Client: What is the target, and where is the site?

Consultant: It is a bacterial sequence listed as glutathione reductase, possibly a single domain. The site is largely acidic, with exposed tryptophans and several loops. All structures and outcomes here are computed, so they are plausible but untested.

Client: These are the sequences.

Target: MNLELIRNALSSSDSESIQTLLDDEETVFWVDWREEDDVLVEYCEEILQTGELSAEELDADNEAGFELFVQYQERRIKVPLETGEGDRHITLVSINQVLKPDYEIRFCIDSNGSDTLAFLPLPTTDWQALESEFGEAVDKHFYRLSDKPNLFTDQVNF

Starting binder: GLRRKLTPEEKAAFKEVRREYRHAYALERERFFAEHPRGSPEAREYMDRKYAELRRLARERAQ

In silico complex, binder last:
Amino acid sequence: MNLELIRNALSSSDSESIQTLLDDEETVFWVDWREEDDVLVEYCEEILQTGELSAEELDADNEAGFELFVQYQERRIKVPLETGEGDRHITLVSINQVLKPDYEIRFCIDSNGSDTLAFLPLPTTDWQALESEFGEAVDKHFYRLSDKPNLFTDQVNF
Amino acid sequence: GLRRKLTPEEKAAFKEVRREYRHAYALERERFFAEHPRGSPEAREYMDRKYAELRRLARERAQ
């Protein structure tokens, strides 16, 4: 994780600084629209290095054929995947739920416009420090996740 | 289809192949999604084919 790249992007907002941040896959992770949901948990843990974030995929007698659980410390939740298919957005929201209040994943708005989107996980204290220093610029570049809109399937205007 | 999990070497190769694709086809993808929004049948077919191709290239690179 490289906070200097994040600070440079927020300070300048120029294309080069933003692209440098988005190309650093030790700081942000990219999610393809058809990516396997458990892989997202691996990507997040590779960046955060908590030692305690993991996923468990269990075979199930349901339409999808599996259930997905996300675990952090003593917290374990079942990802509320709907019928037949995984859902990368709901999985990201579920990761945030289990990590709260220690860490938060936000969407990198500048990655929008294609089928592959970038996400930035940080300690909550780092988000608070960036908000204190850069104010509204943080929200210009990083979008807080919620159940809706679904970033992969809905039309979203930023 | 092939939901086989990638090996660690294949995962590393997948990230490389995806990054190369993202850079090489950025303008083409931007034009495509302007005409075919996410969620449309055309976009869904394109994204499924692209993902399958990237996995195939990753497996080849890792060998």

Step one makes R19->H and R22->F in the binder's first helix. R19 hydrogen-bonds to the backbone of target D23, while R22 forms a salt bridge with D23 and rests on target W30. What happens?

Consultant: Computed binding goes down sharply, and the binder has no reliable placement. Losing positive charge beside an acidic patch may be why.

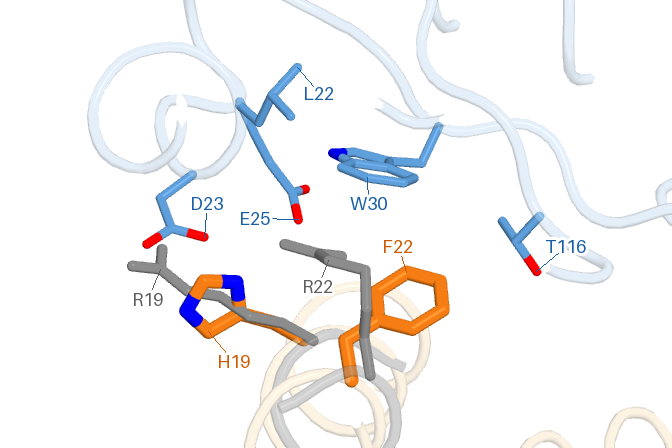
R19->H and R22->F near target D23 and W30, with old side chains gray, new ones orange and target residues blue. Each close-up shows one of several predicted models, with close polar atoms joined by dashes; some don't hold up in repeat predictions, and the text doesn't count them.

Client: Step two makes R29->D and R38->Y. R29 pairs with target D115; R38, in the loop between the helices, hydrogen-bonds to target N112 and the L151 backbone.

Consultant: The modelled interaction gets stronger, and this becomes the working design. Y38 lies against target S114 and hydrogen-bonds to the G113 and S114 backbone, while its own backbone bonds to Q155. D29 sits near the like-charged target D115, so the tyrosine is the likelier source of the gain.

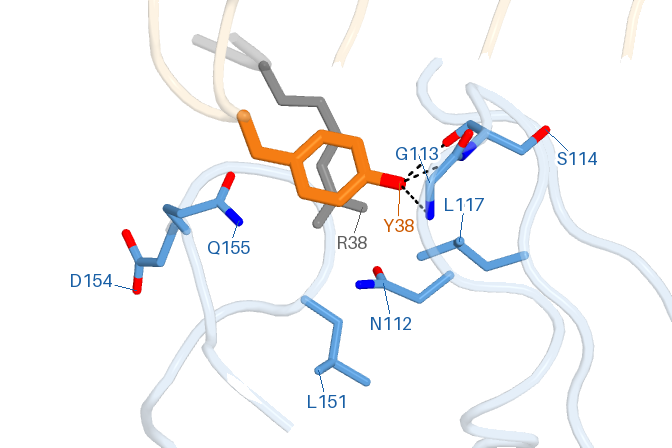
R38->Y beside target N112, G113 and S114.

Client: Step three tries K5->N and Y38->F. K5, in the opening loop, pairs with target E36, D38 and E57; Y38 holds the target's G113 and S114 backbone.

Consultant: It underperforms in silico. N5 makes no lasting contact, and F38 touches target S114 and D115 without those hydrogen bonds. Either the lost charge or the lost hydroxyl could be responsible.

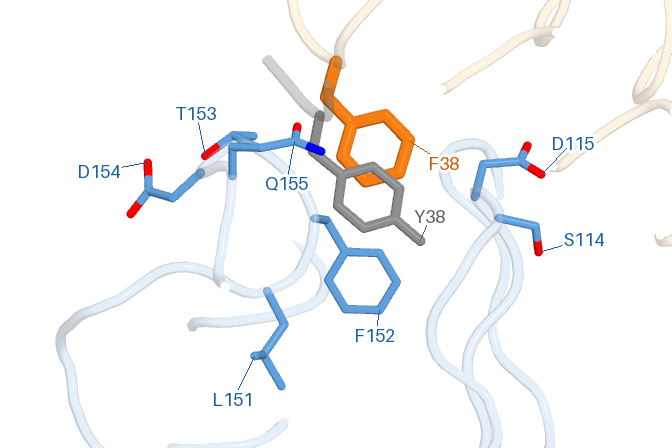
Y38->F near target S114 and D115.

Client: Step four makes L2->K, at a position with no lasting contact, and R44->F, where the second helix meets target W33.

Consultant: Computed binding is about level, so the working design stays. K2 remains free, and F44 touches target W33 and T153, while binder Y38 loses some hydrogen bonding. Position 44 apparently needs no charge.

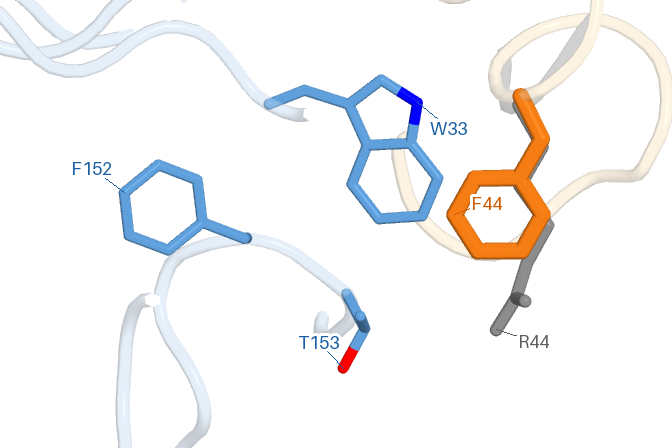
R44->F beside target W33 and T153.

Client: Step five combines Y38->L, M47->L, D48->V and Y51->N. Y38 bonds to the target's G113 loop. In the second helix, M47 touches target W33 and D115, D48 contacts W33 and pairs with R34, and Y51 covers D32, R34 and E35.

Consultant: This comes out far behind in the prediction. L47 keeps its neighbors, but L38 loses the hydrogen bonds, V48 loses the salt bridge, and N51 reaches only target R34. The losses probably add up.

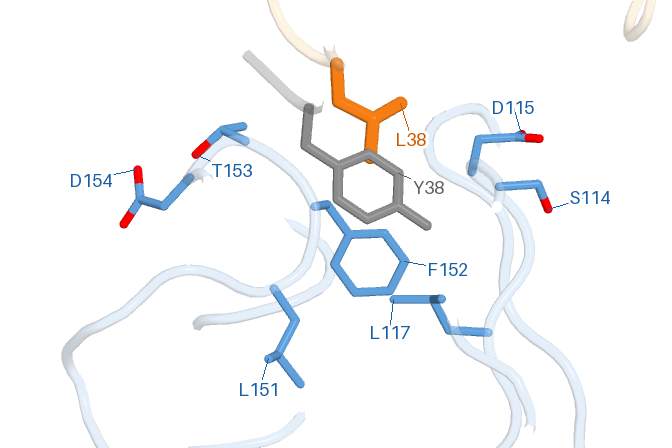
Y38->L near target S114 and D115.

Client: Step six has K11->F, F14->E, R19->K and R44->K. K11 pairs with target E42, F14 lies on E35, R19 grazes D23 and E25, and R44 touches W33.

Consultant: It is far inferior by the score, with no dependable binding mode. Removing a positive charge and adding a negative one near target E35 plausibly suits this acidic surface poorly.

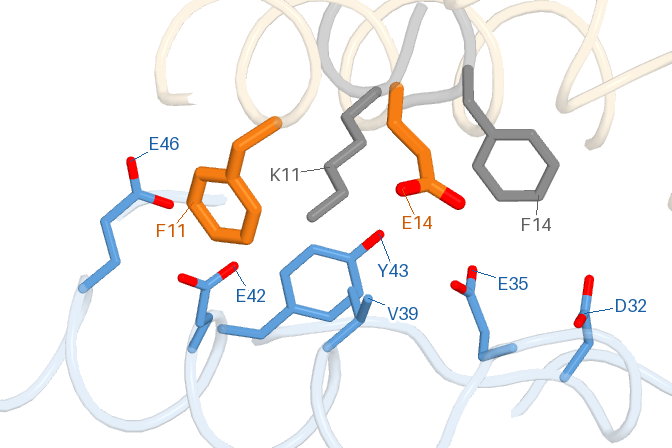
K11->F and F14->E near target E42 and E35.

Client: Step seven? R22->E alters the partner of target D23 and W30, and P37->S a loop residue touching target Q155.

Consultant: The modelled interaction gets much weaker, and the binder's position becomes uncertain. Glutamate could repel target D23, and serine may loosen the binder's loop.

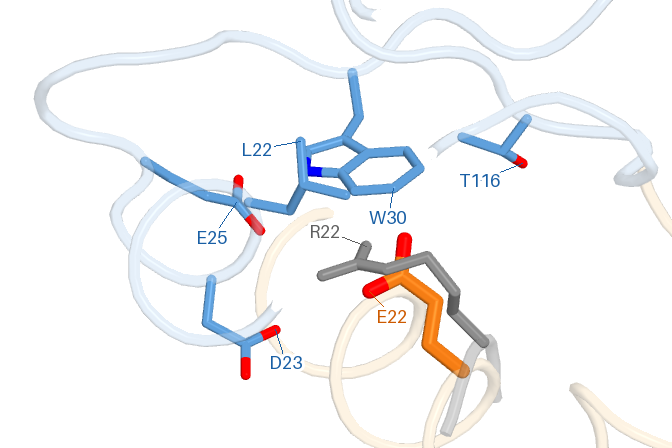
R22->E laid onto the earlier design's pose, near target D23 and W30.

Client: Step eight makes D29->T and M47->K. D29 sits close to target D115, and M47 touches W33 and D115.

Consultant: The prediction hardly moves, and neither change is kept. T29 meets target S114, and K47 keeps methionine's neighbors. Position 47 seems to accept a flexible polar chain.

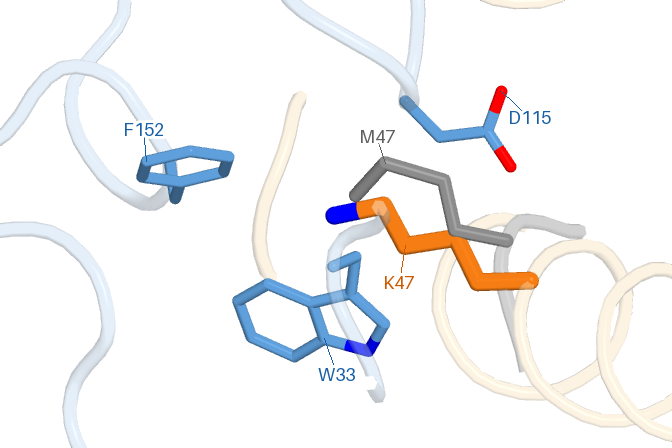
M47->K beside target W33 and D115.

Client: Step nine makes K11->L and K50->R. K11 has a salt bridge to target E42, and K50, in the second helix, has one to D115.

Consultant: Computed binding drops steeply, leaving no trustworthy arrangement. Arginine keeps the charge and leucine does not, so suspicion falls on position 11, though neither change is isolated.

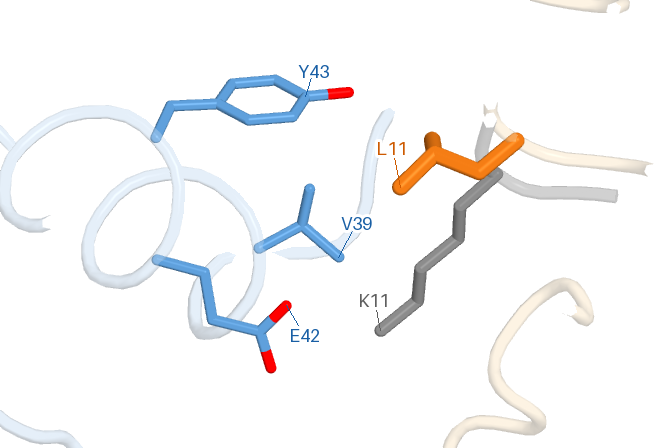
K11->L near target E42.

Client: Step ten brings R18->E, E30->K, F33->Y and P37->V. R18 pairs with target E25 and E35, bonds to the W30 backbone, and touches W30 and T116. E30 grazes target G113, F33 covers G113 through D115, and P37 meets Q155.

Consultant: It underperforms badly in silico and finds no settled position. A glutamate between target acids is one possible cause among the four changes.

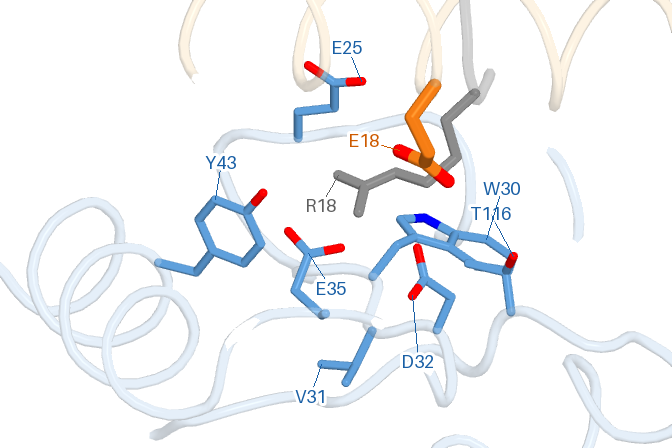
R18->E near target E25, W30 and E35.

Client: Step eleven is F33->G and P37->A, at the residues lying on target G113 through D115 and on Q155.

Consultant: The variant falls far behind in the prediction, with its docking unresolved. Glycine removes the ring's contact surface, and both changes may make the binder floppier.

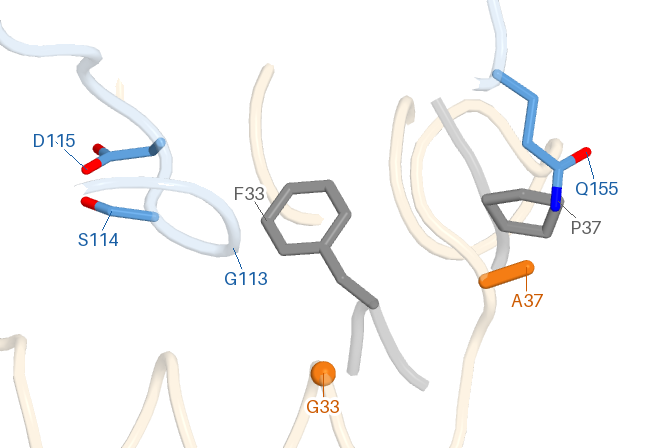
F33->G and P37->A near target S114, D115 and Q155.

Client: Step twelve makes K15->R, D29->R, M47->Y and K50->F. K15 touches target Y43 and pairs with E46. D29, M47 and K50 surround target D115, with K50 forming a salt bridge and M47 also touching W33.

Consultant: By the score it is much inferior, and no placement is convincing. New rings might crowd target D115 while depriving it of its lysine partner.

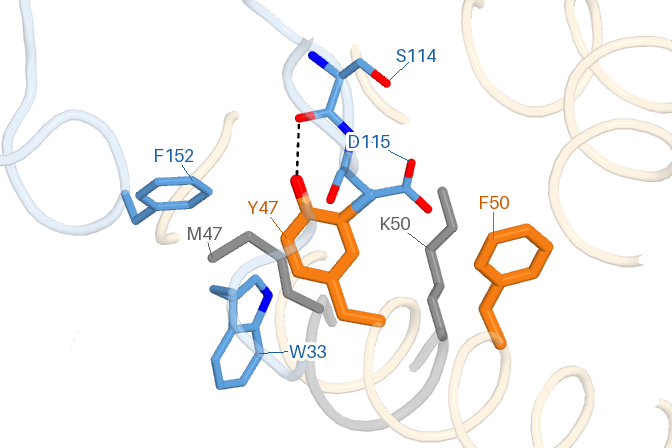
M47->Y and K50->F near target W33 and D115.

Client: Step thirteen has R4->Y, K15->A, R19->T and R22->Q. R4 brushes target E36, and R19 brushes D23 and E25. K15 meets target Y43 and E46, and R22 meets D23 and W30.

Consultant: The modelled interaction weakens greatly, with no clear binding mode. Every change removes a positive charge, probably reducing attraction to the target.

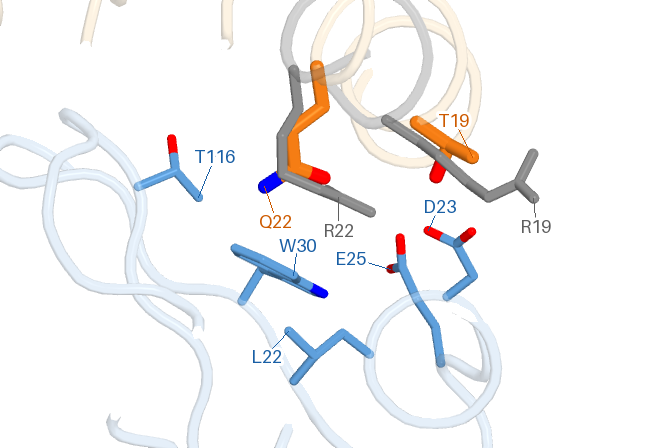
R19->T and R22->Q laid onto the earlier design's pose, near target D23, E25 and W30.

Client: Step fourteen makes F14->L and K50->Q. F14 rests on target E35, and K50 pairs with D115.

Consultant: Computed binding goes far down, and the complex is poorly defined. Leucine offers less surface and glutamine cannot form a salt bridge; either might matter.

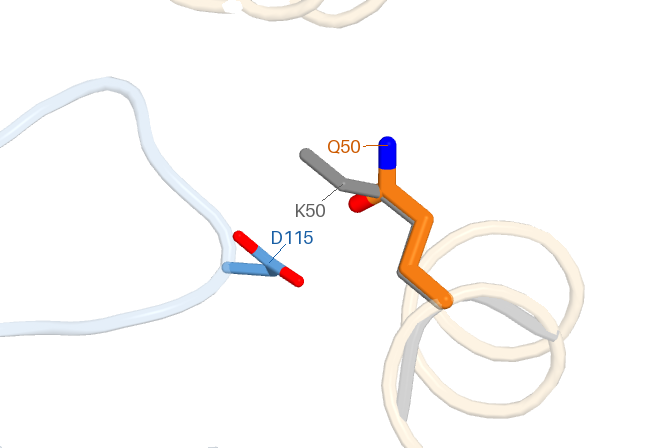
K50->Q laid onto the earlier design's pose, beside target D115.

Client: Step fifteen pairs M47->Y with Y51->F. M47 touches target W33 and D115, and Y51 lies across D32, R34 and E35.

Consultant: It underperforms by a wide margin in silico, without a credible placement. Position 47 may lack room for a ring, or the Y51 hydroxyl may suit its polar surroundings.

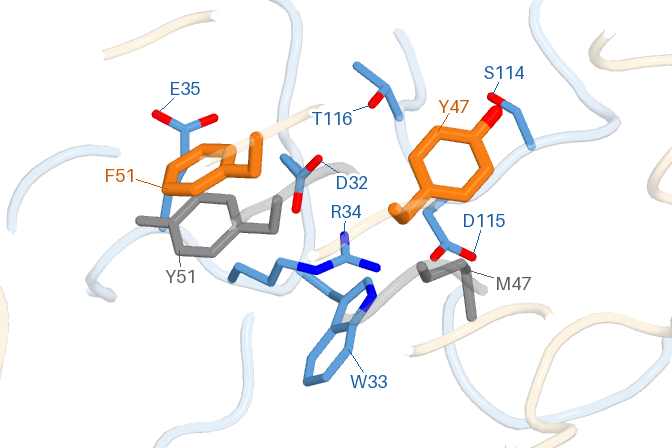
M47->Y and Y51->F near target D32, W33, R34 and E35.

Client: Step sixteen combines K11->L, D29->R, F32->R and M47->Y. K11 pairs with target E42, D29 neighbors D115, F32 has no lasting contact, and M47 touches W33 and D115.

Consultant: It lands far behind in the prediction. Y47 touches target W33, R34 and D115 and bonds to the D115 backbone, but L11 only grazes E42, R29 only grazes G113, and R32 stays free. Binder K5 also loses target E36. The lost salt bridges may outweigh the added contacts.

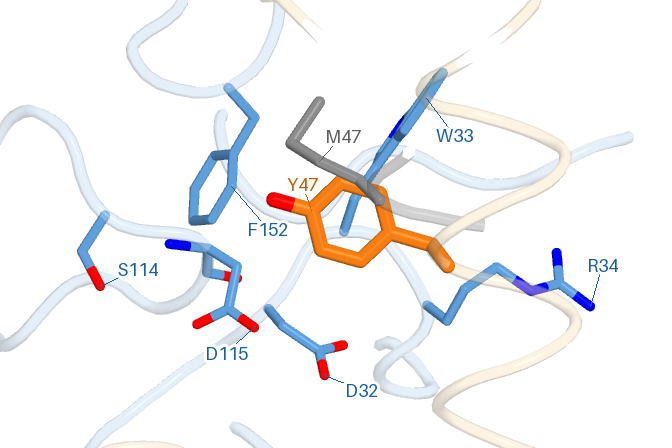
M47->Y beside target W33, R34 and D115.

Client: Step seventeen makes R18->M and M47->Q. R18 pairs with target E25 and E35, bonds to the W30 backbone, and lies on W30 and T116. M47 touches target W33 and D115.

Consultant: This outperforms the working design in silico and replaces it. M18 keeps target W30 and T116, Q47 keeps W33, and binder D29 now bonds to the target's D115 backbone. Since the salt bridges at 18 are gone, nonpolar contact may be what counts there, though Q47 could share the credit.

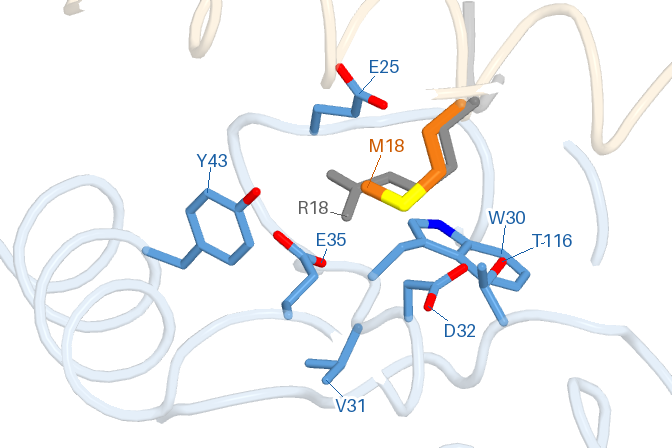
R18->M beside target W30 and T116.

Client: Step eighteen makes D29->F and F33->W. D29 touches target S114 and D115 and bonds to the D115 backbone; F33 covers G113 through D115.

Consultant: The modelled interaction is much weaker, and the binder's location is unclear. Together, the larger side chains probably crowd that target loop.

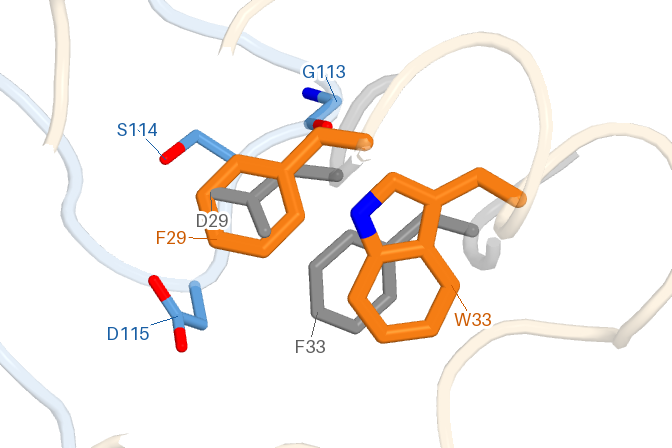
D29->F and F33->W near target G113, S114 and D115.

Client: Step nineteen has E30->A, S40->T, R44->I and K50->R. E30 grazes target G113, loop residue S40 has no lasting contact, R44 touches target W33, and K50 touches D115.

Consultant: Computed binding goes up, and all four changes are kept. R50 forms a salt bridge with target D115, I44 lies on W33, and binder Y38 gains target F152, although D29 loses its contacts. A30 and T40 contact little or nothing. The salt bridge and a nonpolar partner for the tryptophan are plausible contributors, but neither is isolated.

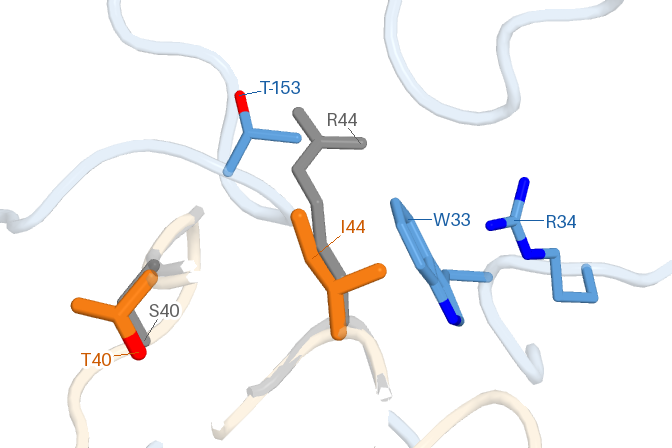
R44->I and S40->T near target W33 and T153.

Client: Which design is best overall?

Consultant: That one. It is far superior to the start by the score, with a confidently predicted interface, and carries R18->M, R29->D, E30->A, R38->Y, S40->T, R44->I, M47->Q and K50->R.

Final binder: GLRRKLTPEEKAAFKEVMREYRHAYALEDARFFAEHPYGTPEAIEYQDRRYAELRRLARERAQ

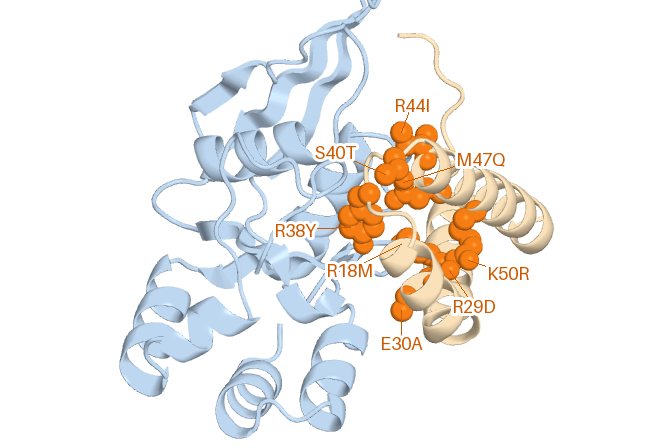
The final complex, with the target pale blue, the binder pale orange and side chains differing from the start as orange spheres.

Client: So what does this target want from a binder?

Consultant: The predictions favor positive side chains facing its acids: binder K5 at target E36, D38 and E57, K11 at E42, K15 at E46, R19 at E25, R22 at D23, and R50 at D115. Binder H23 adds a hydrogen bond to target D23, and D48 pairs with target R34.

They also favor covering the target's tryptophans, W30 with binder M18 and R22, and W33 with I44 and Q47. Binder F33 and Y38 hold the target's G113 loop, the tyrosine adding backbone hydrogen bonds, while F14 and Y51 lie on target E35 and P37 meets Q155.

Because changes come in groups, the warnings are tentative. The predictions disfavor stripping charge from binder positions 5, 11, 22 or 50, placing glutamate at 14, 18 or 22, replacing F33, P37, Y38 or Y51, and putting tyrosine at 47.